Nanobody variants against a bacterial diguanylate cyclase

A methionine near the end of the target chain marked the binding site, lying on a β-strand edge flanked by helices rich in charged residues. The target was a bacterial diguanylate cyclase, possibly a single domain of the enzyme, and the binder was a 124-residue nanobody. All structures and outcomes were computed rather than measured, with each effect resting on how a structure prediction model rated the interface.

Target sequence: MVARFGGEEFIILSVDNLKENSIAFAERIRKSIENLHIIQNYKITISIGVTLYKKDKNMNELVKEADIALYKAKQNGRNQVLMNE

Starting nanobody: QVQLVESGGGLVQAGGSLRLSCAASRRLSSSITVAWFRQAPGKEREFVAKIEVGGDTTTYGDSVKGRFTISRDNAEYLVYLQMDSLKPEDTAVYYCAAAYGYGKLTYPELYKYWGQGTQVTVSS

Modelled complex:
Amino acid sequence: MVARFGGEEFIILSVDNLKENSIAFAERIRKSIENLHIIQNYKITISIGVTLYKKDKNMNELVKEADIALYKAKQNGRNQVLMNE
Amino acid sequence: QVQLVESGGGLVQAGGSLRLSCAASRRLSSSITVAWFRQAPGKEREFVAKIEVGGDTTTYGDSVKGRFTISRDNAEYLVYLQMDSLKPEDTAVYYCAAAYGYGKLTYPELYKYWGQGTQVTVSS
């Protein structure tokens, strides 16, 4: 039997520059995954790093910013959404 | 940026109560989590309680569950920590902290904004 525990890697890039919308969307995804574990008797969670679009940064730079937040979330307990400002 | 200022600390006898306040320099948005941490001399910061502003979801550390209550005001500038049935072990500097994020958020490293701390001393 194989059991998997831990988080998955997801990055969200928001183009509307609204922190509330981006974090709310990420939290909705995180909660949906968290709730699945009850049905299957496996504990599965994800962590999500979030950044807002910035006009002076290219896509690679924006992905790197979100990845910093994701890395923090994973290294500090997983199962959480964090924005890198 | 968010600036945080704690108040309400002091000296209290064991079994007593205190209410701490955390005042934000601006209205706390629905994307913010505010937490209380505490640090006794020579120890690491310990998670006490947090509130997710958007949904009022609260979480407590095991050592304070049932005795402490975290809440916020309707204007979204204040977060409170009501501390009842205080014990000498609760003696510490209490810090208010904030982050843009939701979920577990029980580690201090996840919080970007911090107050200066307020001393709580519980005498036996």

Residues were numbered sequentially along each chain, not by an antibody scheme. In the starting model, the binder's CDR3 ran along the target strand, with Y100, Y102 and K104 forming backbone hydrogen bonds to target M83, V81 and N79, respectively. CDR1 rested against the helix bearing target E20 and I23. All mutations were made in the binder, and each variant was compared with the parent sequence, the best design up to that point.

1. G101W came out far behind in the prediction. The CDR3 glycine had lain in light contact with target I23, V81 and L82, between residues that paired with the strand, and with tryptophan the model found no reliable binding arrangement. The close approach of the two backbones probably left no room for a large ring.

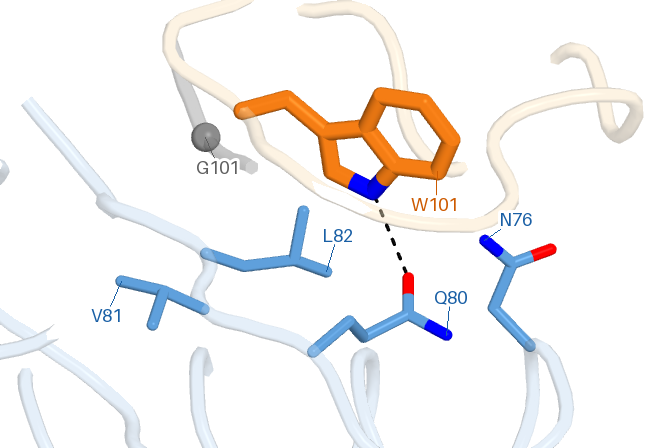
G101W near target Q80, V81 and L82, with the old side chain in gray, the new one in orange and target residues in blue. The close-ups each come from a single predicted structure, whose polar contacts are dashed; the description keeps to bonds found in a majority of the models.

2. Y107M was expected to leave affinity essentially unchanged, and the parent sequence was kept. Methionine rested against N76 in a target loop just as tyrosine had, suggesting that this CDR3 contact did not require an aromatic ring.

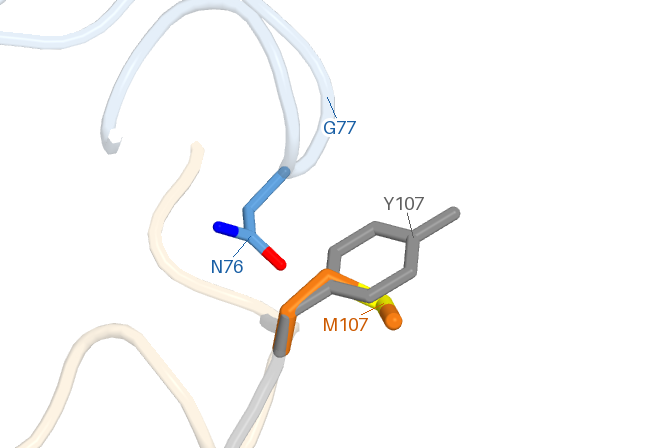
Y107M beside target N76 and G77.

3. Y107D/L110F/K112A was much less likely to bind, by the model. In the parent sequence, CDR3 residues Y107 and L110 had covered target N76, L110 had also met target K72, and K112 had grazed target E85. The variant could not be placed with confidence. Crowding by phenylalanine or the shift toward negative charge might have been responsible, but the effects could not be separated.

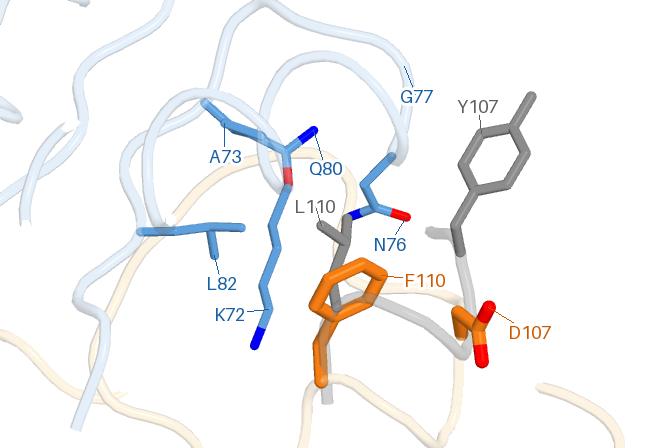
L110F and Y107D near target K72, N76, G77 and L82.

4. S31D/Y100R/L110G was expected to be a far weaker binder. S31 in CDR1 had sat against target E20 and I23, Y100 against target K19, I23, M83 and E85, and L110 against target K72 and N76. No dependable complex emerged. Each mutation carried a plausible cost: an acid beside target E20, a positive charge near target K19, and the loss of a hydrophobic side chain.

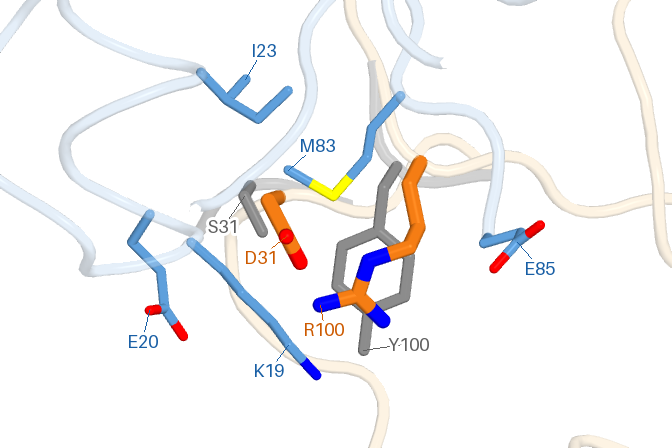
Y100R and S31D near target K19, E20, I23, M83 and E85.

5. With E52K/Y102M/G103N, the prediction fell far behind that for the parent sequence. E52 in CDR2 had been close to the like charge of target E27, Y102 had leaned on that same glutamate, and G103 had skimmed target E27, R30, N79 and Q80. Lysine at 52 could in principle have relieved the repulsion, but the variant had no well-defined position on the target, and no single mutation could be blamed.

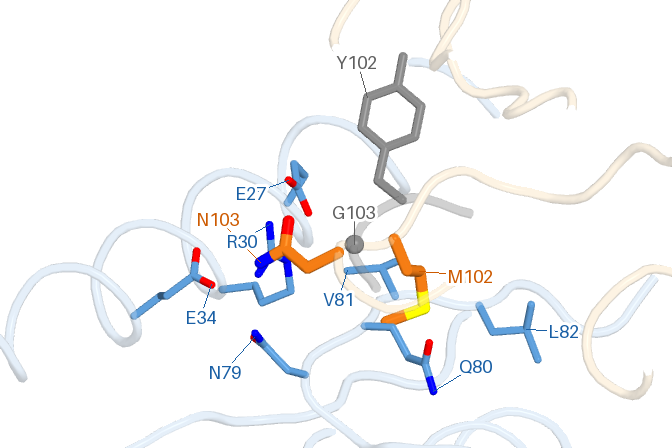
Y102M and G103N, laid onto the earlier design's pose, near target E27, R30, N79 and V81.

6. Y100E was expected to reduce affinity sharply. The tyrosine had spanned target K19, I23, M83 and E85, whereas the glutamate variant gave no credible complex. Glutamate probably covered the nonpolar surface poorly and was repelled by target E85, despite the nearby target lysine.

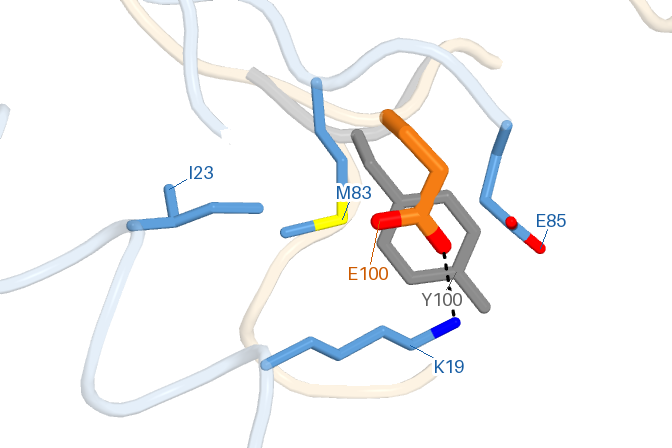
Y100E among target K19, I23, M83 and E85.

7. Y102K came out ahead in the prediction and became the parent sequence. Lysine kept the backbone hydrogen bond to target V81 and the contact with target E27, and it also reached target I23. Elsewhere, binder S31 gained contact with target K19 and binder Y107 with target G77. A long aliphatic chain ending in a positive charge plausibly suited an isoleucine next to a glutamate, although no salt bridge was identified.

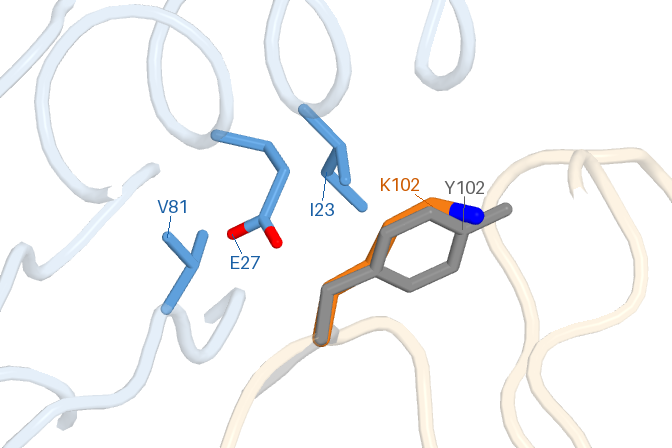
Y102K beside target I23, E27 and V81.

8. By the model, S31D/G103L/L105N was far less likely to bind. S31 had contacted target K19, E20 and I23, G103 had lain close to the strand, and the backbone of L105 had hydrogen-bonded to target Q80. The variant's placement was uncertain. An acid facing target E20 and a bulky replacement for glycine were both possible causes, though neither was isolated.

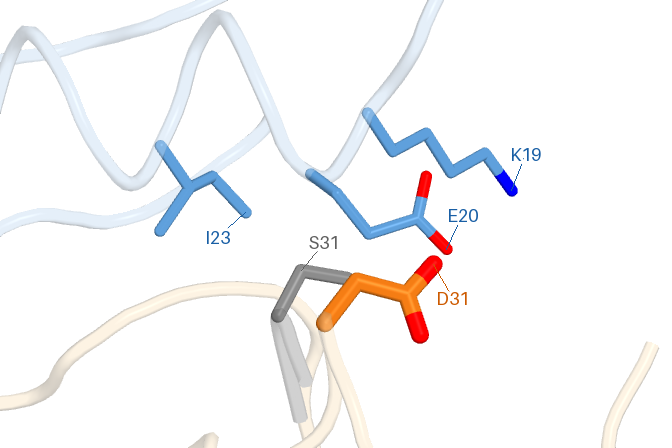
S31D, laid onto the earlier design's pose, near target K19, E20 and I23.

9. L110V was expected to enhance affinity and was carried forward. Leucine had contacted target K72, N76 and Q80, while valine kept N76 and met the hydrophobic target L82. New contacts also formed between binder L105 and target Q80, binder E109 and target N76, and binder K112 and target E85. The shorter side chain may have let this part of CDR3 settle closer to the target.

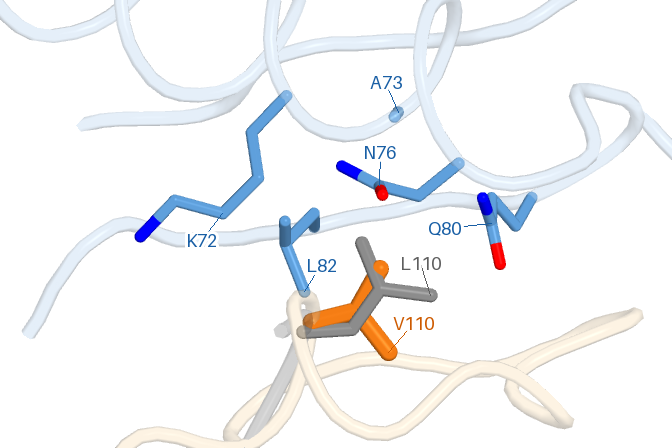
L110V among target K72, N76, Q80 and L82.

10. A99V/Y100H/E109Q was expected to be a stronger binder and replaced the parent sequence. In CDR3, V99 lightly touched target L82, where alanine had made no consistent contact. H100 retained the backbone bond to target M83 and the contacts with target K19 and E85, and it rested against M83, which tyrosine had ceased to do. Q109 only grazed target K72 and N76, whereas glutamate had lain firmly against N76. The hydrogen bond from binder Y113 moved from the backbone of target E85 to its side chain. A closer fit along the strand or the removal of a negative charge could have helped, but the gain belonged to the mutations as a group.

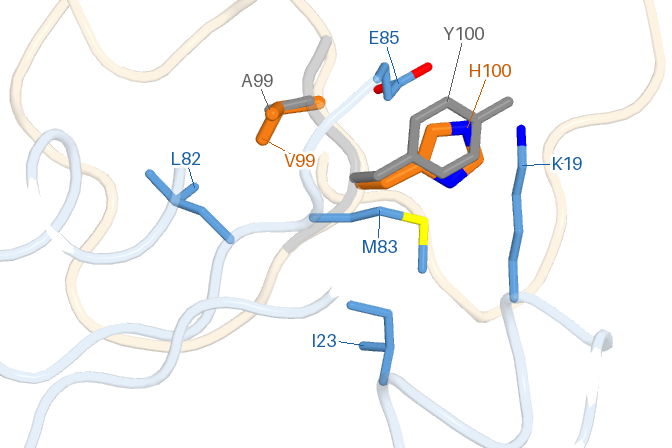
Y100H and A99V near target K19, L82, M83 and E85.

11. Y107M, now in the updated parent sequence, came out level in the prediction and was not adopted. Methionine held on to target N76 but not G77, and binder K104 lost its contact with target Q80. These contacts appeared to contribute little.

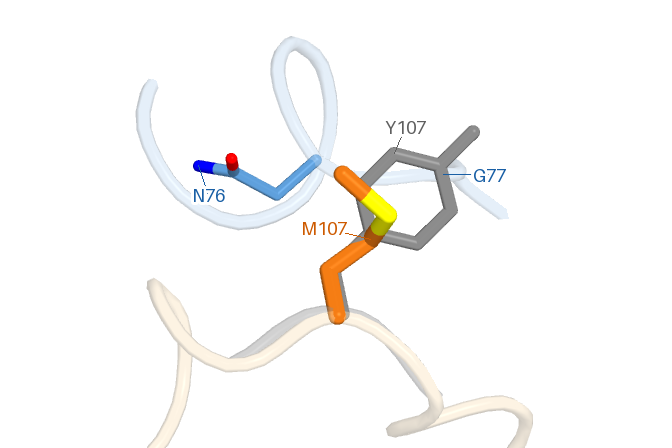
Y107M near target N76 and G77.

12. V110D was expected to reduce affinity greatly. Aspartate formed a hydrogen bond to target Q80 but gave up valine's contacts with target N76 and L82. Binder V99 and L105 closed in on target L82, while binder K104 lost contact with target Q80 and binder K112 let go of target E85. The new bond probably could not repay the cost of placing a charge at a partly hydrophobic patch.

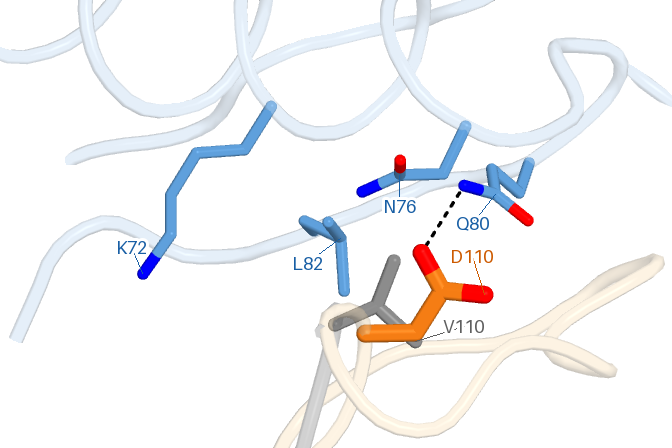
V110D among target K72, N76, Q80 and L82.

13. Y107N made no appreciable difference to predicted affinity, so tyrosine stayed. Like methionine, asparagine kept the contact with target N76 but not G77, and binder K104 again drew away from target Q80. The position thus seemed to accept aromatic, aliphatic and neutral polar side chains.

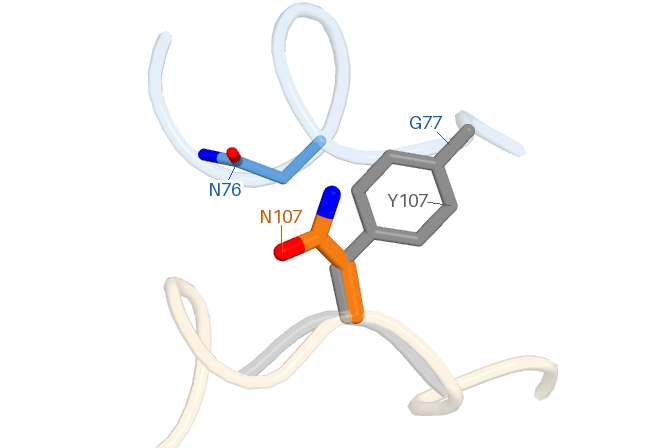
Y107N beside target N76 and G77.

14. L105T came out behind in the prediction. Threonine still lay against target Q80, but the backbone hydrogen bond to it was lost. Binder K104 took up such a bond and contacted target N79 in place of G77 and Q80. Binder H100 gained a hydrogen bond to target E85, while binder K112 lost its bond to that residue's backbone. The β-branched threonine may have shifted the loop into a less favorable shape.

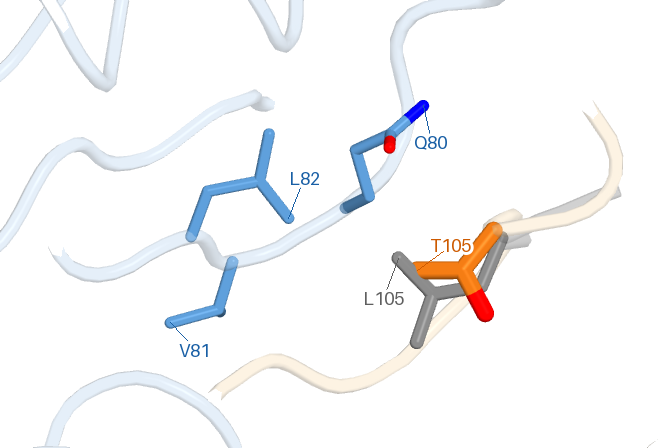
L105T near target Q80, V81 and L82.

15. S30Q was about as likely to bind as the parent sequence, by the model, and was not retained. In CDR1, glutamine lay against target E20, which serine had only brushed, but binder S29 lost its hydrogen bond to E20. The gain and loss may have canceled.

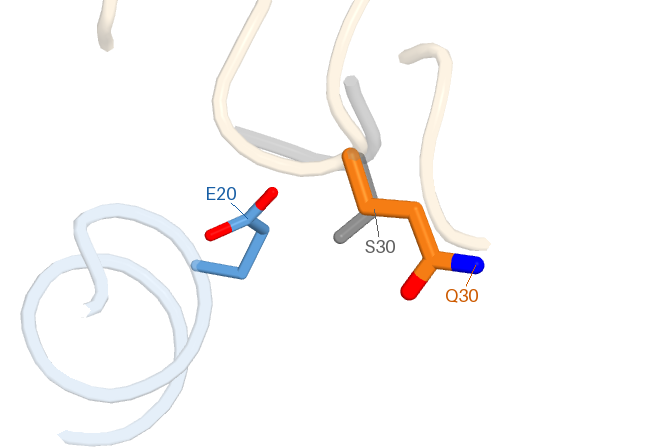
S30Q beside target E20.

16. K102Y/Y107P/K112A was expected to be a much weaker binder. Tyrosine at 102 preserved the contacts with target I23 and E27 and the backbone bond to target V81. P107 scarcely reached target N76 and no longer met G77, A112 lost lysine's hold on target E85, and binder S29 and S31 separated from target E20. Removing both lysines from beside target glutamates probably hurt, consistent with the earlier gain from Y102K, although proline could also have distorted the loop.

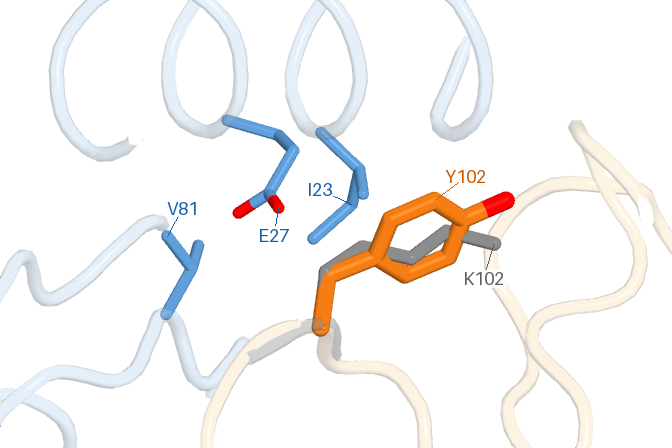
K102Y near target I23, E27 and V81.

17. G103N was far less likely to bind, by the model. Glycine had made only light contact with target E27, R30, N79 and Q80, yet with asparagine no reliable complex was predicted. Lying between the strand-pairing binder residues K102 and K104, this position probably needed glycine's small size or backbone freedom. The same constraint could have contributed in variants 5 and 8, which also replaced it.

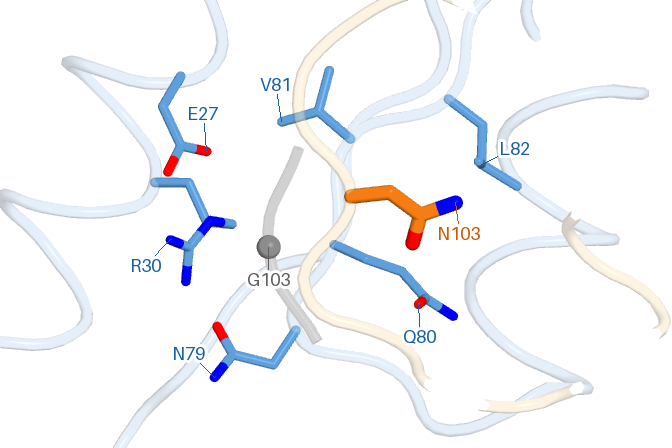
G103N, laid onto the earlier design's pose, near target E27, R30, N79 and Q80.

The best design was variant 10, which carried A99V/Y100H/Y102K/E109Q/L110V relative to the starting nanobody. It came out far ahead of that nanobody in the prediction, and its interface was modelled with confidence.

Final nanobody: QVQLVESGGGLVQAGGSLRLSCAASRRLSSSITVAWFRQAPGKEREFVAKIEVGGDTTTYGDSVKGRFTISRDNAEYLVYLQMDSLKPEDTAVYYCAAVHGKGKLTYPQVYKYWGQGTQVTVSS

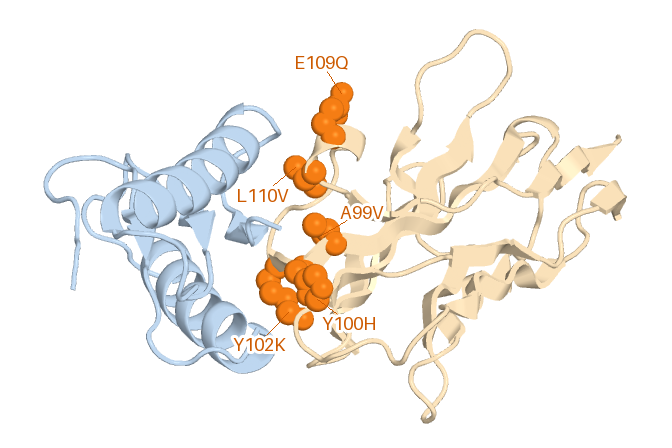
The final complex, with the target in pale blue, the binder in pale orange and the side chains that differ from the start as orange spheres.

Overall, the predictions favored a CDR3 that paired its backbone with target N79, V81 and M83 through binder positions 104, 102 and 100, with glycines kept at 101 and 103. The preferred side chains were a ring at 100 over target M83, lysine at 102 across target I23 and E27, leucine at 105 beside target Q80, and a compact hydrophobic residue at 110 against target N76 and L82. Binder K112 and Y113 at target E85, and the CDR1 serines at target E20, completed the interface, while position 107 tolerated varied neutral residues. The predictions argued against tryptophan at 101, asparagine at 103, threonine at 105 and acidic side chains at 100 or 110.